Designing a minibinder against the lipoprotein LppU

The target is LppU from Mycobacteroides saopaulense, or possibly one domain of it: MESELRQFEIAEDINPIGEDDAPIGGCVHMAGAPSNPSFRTVGCETPEANYRVIQRVNMPNECVPDADRRYYRNTQGNAFTACLDYAWNESTCISMAKPIPQKVLCTDTSALNRERPLEIRTNVTDVASCPSGGFRHPVRRFTVCTQTQK

The starting binder has 68 residues: PPYDLEAMSEAELQALLKRLGEEMEEAEDEDEFLELEGLAYAVLNHIPPGNTDYSYAPPPRNGRWKRR

Predicted complex (target, then binder):
């Protein structure tokens, strides 16, 4: 599952600012208030890894339109935006709750809206073929089918 | 009404950006979301570089939450 997602990274016309903090293909743990989020590079196998860097640009509106999330940072005029997808893997769920979805155990009934990844559908741009819906990416042309846990 | 971003202080711009994000999270109409998003990016672009370090995770665009 994780290796299949690598094909949807955008490695051309990359902002070199932020390479150390947001390498393309790297994973992050993002949390906290959207107006001042924490953003920490982690191994993609790390349980907390909730996002994966698929592109790095200057301003958030430059991300590919179907990126799942965006993180902007300006440090003394050195600005970048990490364009992010959910860091889906087969062993964990993502609690789809505001302000920033978090990795949780699929069995953690204290977490709301837990989504388990079922399948990555290449060249599928809608959720009609997903048994229980999912997350469509019409520009990069893939869909992640998920199952909401009860 | 239109904001005069050039007349706003850095603190006012950051407060406006936060409020716009809250409105975007509550917007149910796509046209409303896109209008707020455009203004939020204009605000972000007016925050002076090098004066205050800043980070921001804008609300996800419509369709980045689960579809059924």

The site centers on a target strand running from Asp68 to Thr75. A short binder strand, residues 54 to 56, pairs with it through backbone hydrogen bonds. The binder's second helix rests on target Met59, Pro60 and Asn61, and its tail reaches toward target Glu115 and Gly134. All structures and outcomes here are computed, with no experimental confirmation. Each trial makes replacements in the running best, initially the starting binder.

Trial 1 changes Lys66 to Asn and Arg68 to Trp in the tail. The lysine forms a salt bridge with target Glu115, and the arginine a hydrogen bond with target Thr148. Predicted binding stays about the same, and the running best is retained. Asn66 finds no stable partner and Trp68 only grazes target Phe135. The binder shifts, however, and new contacts from its first helix to target Pro34 and Ser35 may compensate.

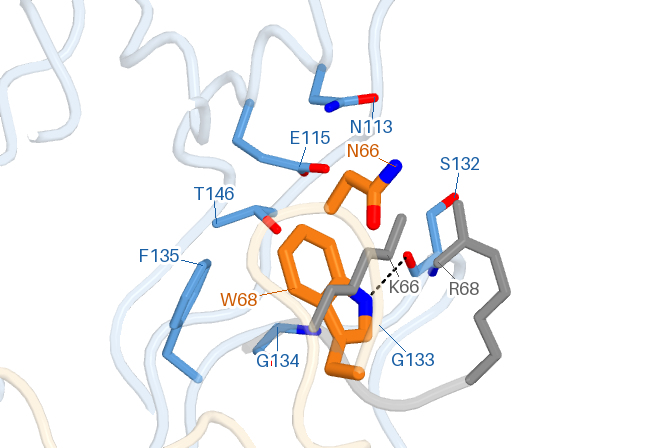
Lys66 to Asn and Arg68 to Trp near target Glu115 and Phe135, with old side chains gray, new ones orange and target residues blue. These views use one predicted model apiece and draw its polar contacts as dashes; the text follows the consensus of the predictions, so the two can differ.

Trial 2 changes Glu26 to Gln, Leu44 to Ile, Lys66 to Arg and Arg68 to His. Glu26 grazes target Lys98, Leu44 sits against target Met59, Pro60 and Tyr72, and the tail residues bond as before. The predicted association is strongly disfavored relative to the running best. The tail bonds disappear, and Ile44 misses target Pro60. Since losing those bonds was tolerated in trial 1, the branched isoleucine is a plausible culprit.

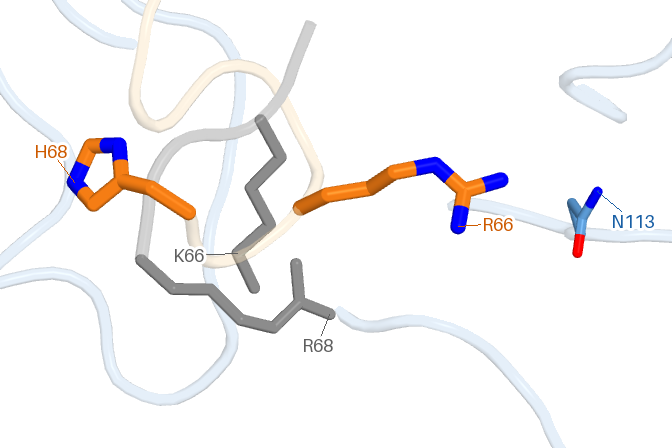
Lys66 to Arg and Arg68 to His near target Asn113.

Trial 3 changes Leu44 to Phe and Arg67 to Gln. Leu44 occupies the same hydrophobic patch, while Arg67 touches target Val127 and shares a backbone hydrogen bond with target Gly134. The prediction flags a large loss of affinity. Both new residues keep these partners, though binder Trp65 leaves target Met96, so the contacts do not readily explain the drop.

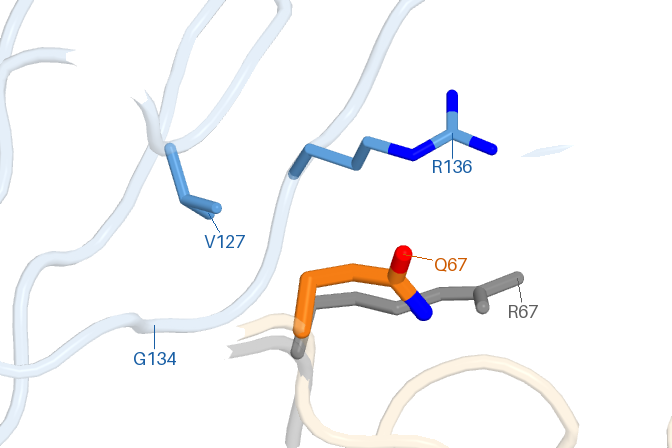
Arg67 to Gln beside target Val127, Gly134 and Arg136.

Trial 4 changes Tyr41 to Phe, Asn45 to Ala, Thr52 to Ser and Ser55 to Glu. On the target, Tyr41 covers Pro60 and Asn61, Asn45 brushes Met59, Thr52 brushes Asn74, and Ser55 meets Tyr71. The set is a predicted winner and becomes the running best. The first three positions keep their contacts, while Glu55 reaches target Pro37 and hydrogen bonds to target Tyr71. A longer side chain with a polar tip seems suited to this spot, although the four replacements share the credit.

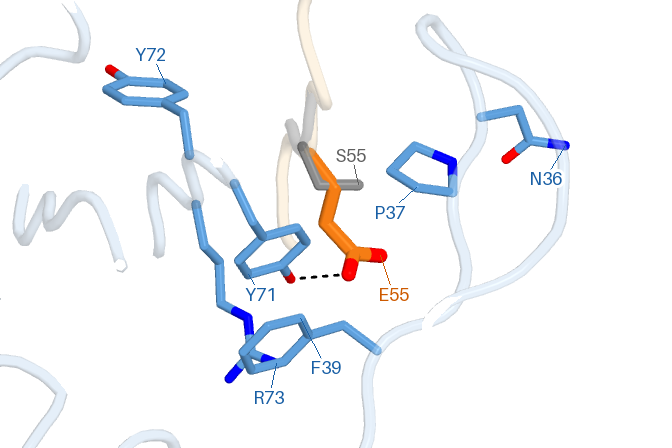
Ser55 to Glu beside target Pro37 and Tyr71.

Trial 5 changes Glu55 to Lys and Pro58 to Ile. Glu55 holds its new bond to target Tyr71, and Pro58 lies against target Arg70. The computed verdict is detrimental. Both residues touch more of the target, but the Tyr71 bond is gone. Lys55 also puts a positive charge against target Arg73, which may outweigh the added packing.

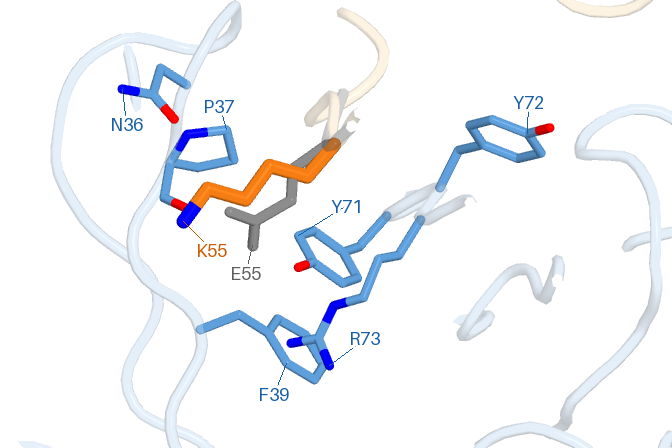
Glu55 to Lys among target Pro37, Tyr71 and Arg73.

Trial 6 changes Gly50 to Ser and Ala57 to Met. Gly50 skims target Gln76. Ala57 nestles against target Met30 and Pro37, with backbone bonds to target Pro34 and Arg69. The replacements weaken predicted binding. Met57 reaches as far as target Ile100 but loses the Arg69 bond, suggesting that bulk here displaces the backbone.

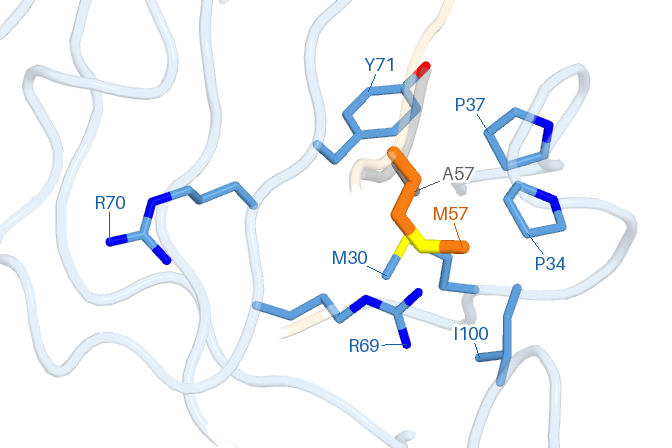
Ala57 to Met among target Met30, Pro34, Arg69 and Ile100.

Trial 7 changes Glu37 to Tyr and Arg64 to Val. These form salt bridges with target Arg70 and Asp68, respectively, and Arg64 adds several hydrogen bonds. The modelled association is disfavored. Tyr37 offers Arg70 only a neutral hydrogen bond, and Val64 scarcely reaches target Tyr86. Losing two charge pairs is the likely cost.

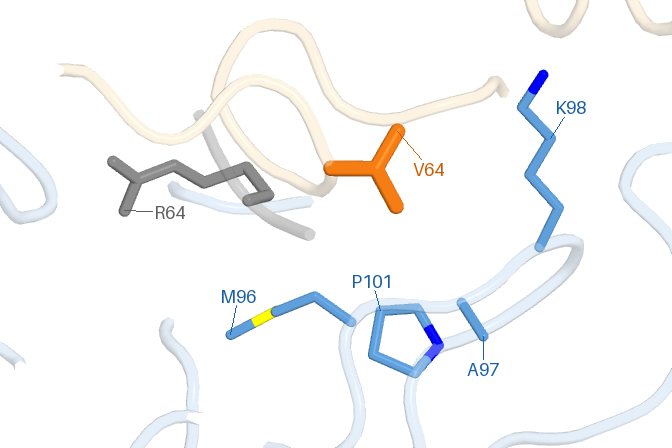
Arg64 to Val, shown with target Met96, Ala97, Lys98 and Pro101.

Trial 8 changes Glu55 to Ile and Arg67 to Gly. Glu55 bonds to target Tyr71, and Arg67 lies along target Val127, Gly134 and Arg136. The prediction points to an affinity loss. Ile55 packs broadly but its side chain cannot hydrogen bond, and Gly67 makes no lasting contact. Either change could be responsible.

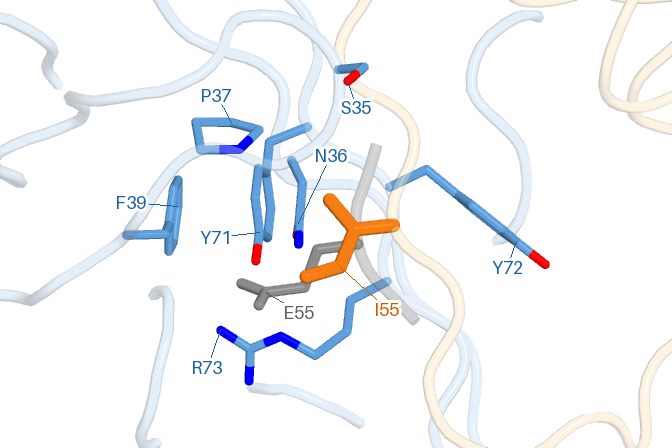
Glu55 to Ile beside target Pro37, Tyr71 and Arg73.

Trial 9 changes Asp53 to Glu and Tyr56 to Ile. Asp53 pairs with target Arg73 and hydrogen bonds to target Thr75, while Tyr56 touches target Pro34 and Tyr72. This pair is a predicted loser. Glu53 trades its partners for target Gln76, and Ile56 no longer reaches Pro34. The strand may need both the short acid and the broad ring.

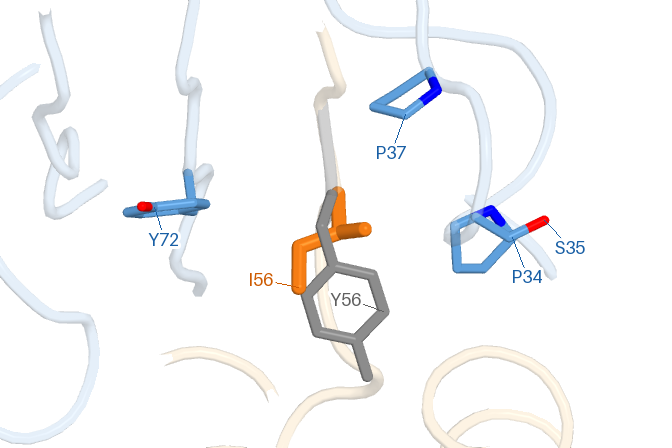
Tyr56 to Ile near target Pro34 and Tyr72.

Trial 10 changes Glu37 to Lys and Phe41 to Ile in the second helix. Glu37 pairs with target Arg70, and Phe41 covers target Pro60 and Asn61. The computed verdict is severely detrimental. The binder cannot be placed reliably, so its contacts are unknown. Repulsion from Arg70 and loss of the flat ring are both plausible causes.

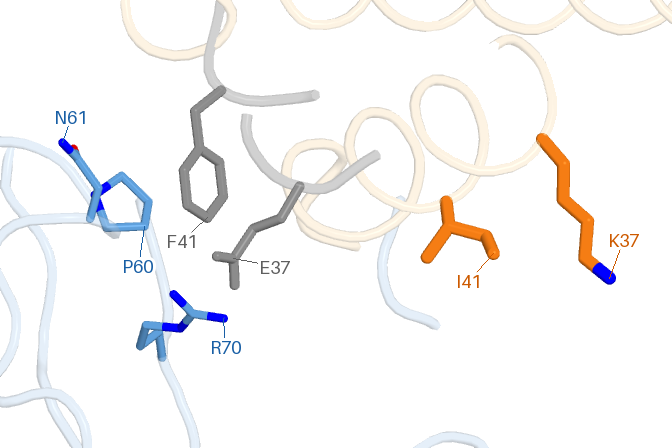
Glu37 to Lys and Phe41 to Ile, overlaid on the earlier pose near target Pro60, Asn61 and Arg70.

Trial 11 changes Tyr54 to Phe and Trp65 to Arg. Tyr54 shares a backbone bond with target Asn74, and Trp65 rests on target Met96, Ala97, Lys98 and Pro101. The replacements strengthen predicted binding and are carried forward as the running best. Phe54 adds packing against target Tyr72, and the tail slides by two residues. Arg65 takes over Arg67's place at target Gly134, while Arg64 replaces Lys66 at target Glu115. The gain may come from the ring contact, the rearranged tail or both.

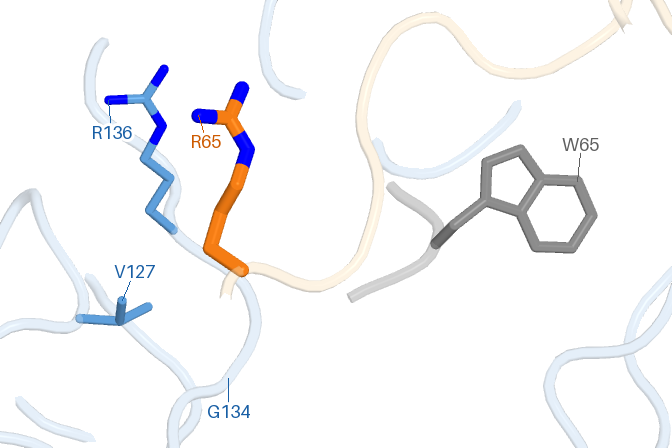
Trp65 to Arg beside target Val127, Gly134 and Arg136.

Trial 12 changes Phe54 to Gln, Tyr56 to Met, Lys66 to Thr and Arg67 to Gln. Both rings contact target Tyr72, Lys66 now only skims target Val127 and Gly133, and Arg67 meets target Ala128 and Pro131. The predicted association is heavily disfavored. Gln54 and Met56 keep their backbone bonds but lose their packing, Gln67 moves to target Asp126 and Val127, and binder Leu44 leaves target Met59 and Pro60. Strand pairing alone appears insufficient.

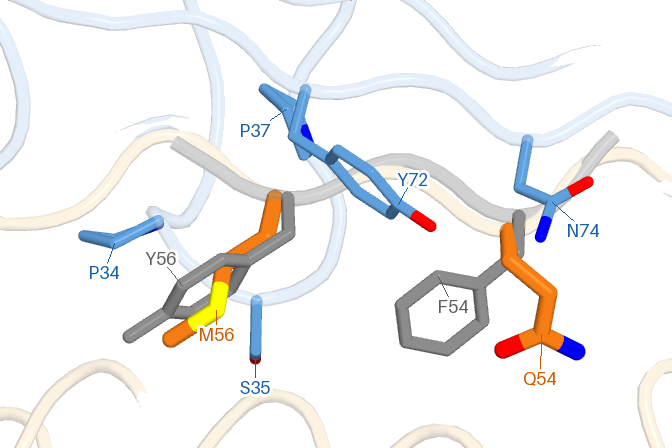
Phe54 to Gln and Tyr56 to Met near target Pro34, Tyr72 and Asn74.

Trial 13 changes Glu55 to Ser, Tyr56 to Phe, Pro60 to Glu and Asn62 to Pro. On the target, the first two engage Tyr71 and Tyr72, Pro60 touches Arg69, and Asn62 bonds to the backbone of Pro65 and Ala67. A steep affinity loss is predicted. Glu60 and Pro62 lose contact, and the binder shifts so that Phe56 pairs with target Arg70 instead of Tyr72. This slipped strand probably fits less well.

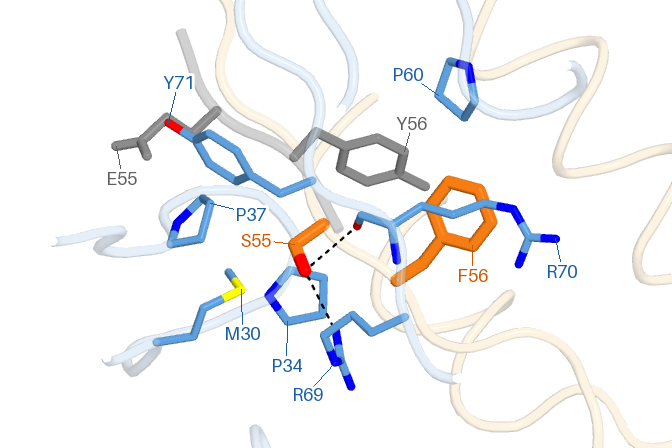
Glu55 to Ser and Tyr56 to Phe near target Pro34, Arg70 and Tyr71.

Trial 14 changes Pro60 to Glu and Lys66 to Glu. The proline lies against target Arg69, while the lysine has only glancing contacts. The pair is a predicted loser by a wide margin. Glu60 finds no partner, Glu66 stays peripheral, and the shifted binder pulls Leu44 off target Met59 and Pro60. The rigid proline may help hold the loop in position.

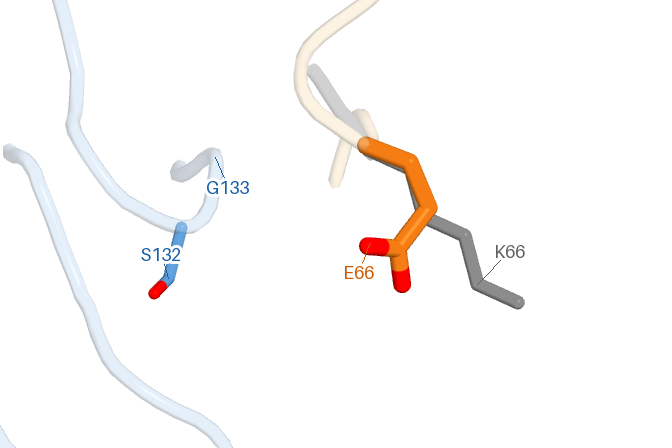
Lys66 to Glu near target Ser132 and Gly133.

Trial 15 changes Leu44 to Trp, Glu55 to Tyr, Gly63 to Pro and Arg65 to Asp. Leu44 fills its hydrophobic patch, Glu55 bonds to target Tyr71, Gly63 skims target Gly134, and Arg65 bonds to that glycine's backbone. The computed verdict is strongly detrimental. Trp44 keeps its partners and Tyr55 gains many, but the binder shifts and both new tail residues largely disengage. Added bulk apparently cannot make up for the lost hydrogen bonds.

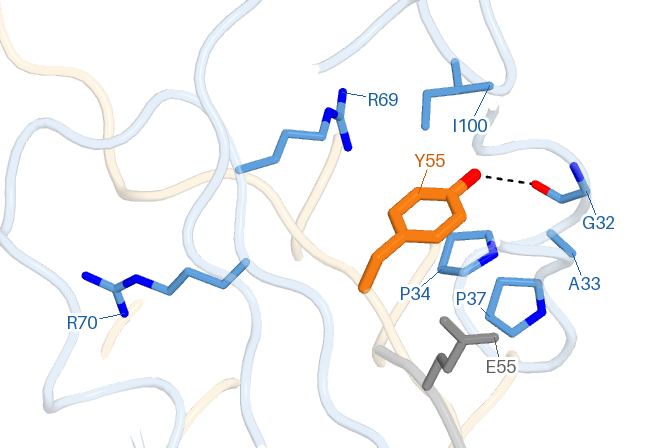
Glu55 to Tyr among target Gly32, Pro34, Pro37 and Ile100.

Trial 16 changes Pro49 to Ile and Lys66 to Glu. Pro49 sits against target Gln76 and Gly77, and Lys66 skims target Val127 and Gly133. The replacements greatly weaken predicted binding. Glu66 gains a salt bridge with target Arg136, but Ile49 loses Gly77, the pose moves, and binder Asp53 releases target Thr75. One new charge pair seems unable to offset this disturbance.

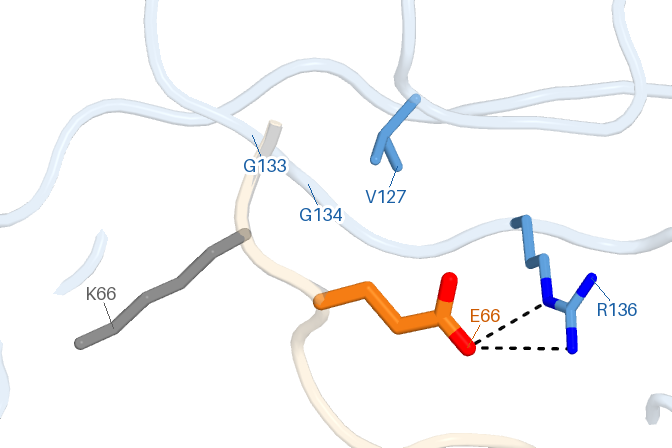
Lys66 to Glu beside target Val127, Gly134 and Arg136.

Trial 17 changes Pro49 to Ile and Pro60 to Glu. These prolines flank the binder strand, touching target Gln76 and Gly77 at one end and target Arg69 at the other. The modelled association is far less favorable. Ile49 keeps only Gly77, Glu60 bonds to target Tyr86, and binder Asp53 loses its hydrogen bond to target Thr75. Looser flanking loops may position the strand less well.

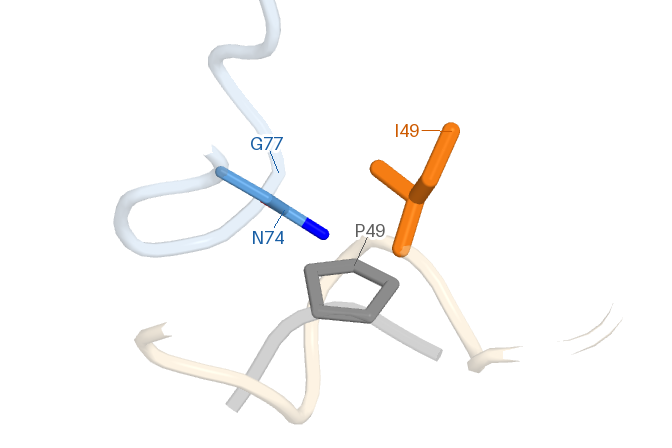
Pro49 to Ile near target Asn74 and Gly77.

Trial 18 changes Leu44 to Trp, Ala45 to Gly, Pro49 to Ile and Arg61 to Gln. Leu44 and, lightly, Ala45 meet target Met59, Pro49 meets target Gln76 and Gly77, and Arg61 lies near the like charge of target Arg70. The prediction flags a large affinity loss. Gln61 removes that repulsion, but Trp44 moves to target Asn74, and Gly45 and Ile49 lose contact. Vacating the hydrophobic patch probably costs more than the charge relief returns.

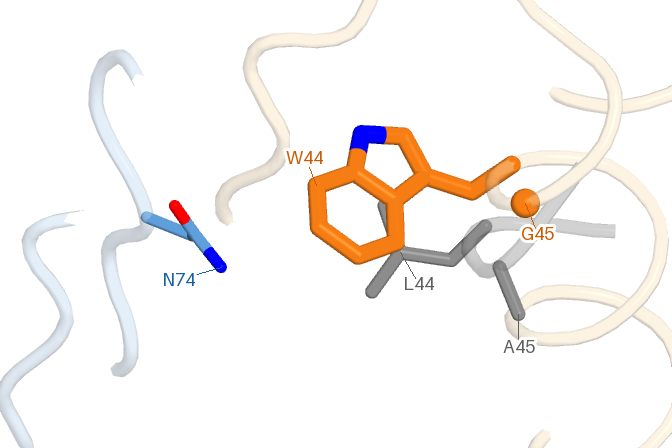
Leu44 to Trp and Ala45 to Gly near target Asn74.

The overall best is the design from trial 11, which also carries the four replacements of trial 4: PPYDLEAMSEAELQALLKRLGEEMEEAEDEDEFLELEGLAFAVLAHIPPGNSDFEYAPPPRNGRRKRR

Its interface is modelled with confidence, and its predicted binding is far better than that of the starting binder.

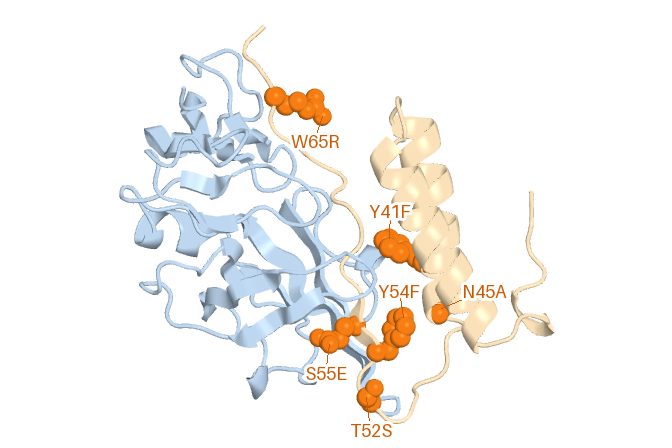
The final complex, with the target pale blue, the binder pale orange and the side chains that differ from the start as orange spheres.

Because every trial combines replacements, preferences at single positions remain inferences. The predictions favor a binder strand paired with target Tyr72 and Asn74, with aromatic rings at binder positions 54 and 56. Around these they favor Asp53 for target Arg73 and Thr75, Glu55 for target Tyr71, and a small Ala57. On the second helix, they favor an acid at 37 facing target Arg70, a ring at 41, and leucine at 44 against target Met59, Pro60 and Tyr72. In the tail, Arg64 and Arg65 engage target Glu115 and Gly134 in the best model.

The predictions argue against replacing binder Pro49 or Pro60, enlarging or β-branching position 44, and placing lysine at 37 or 55, next to the target's arginines. They also caution against adding contacts at the expense of existing hydrogen bonds or the alignment of the strand.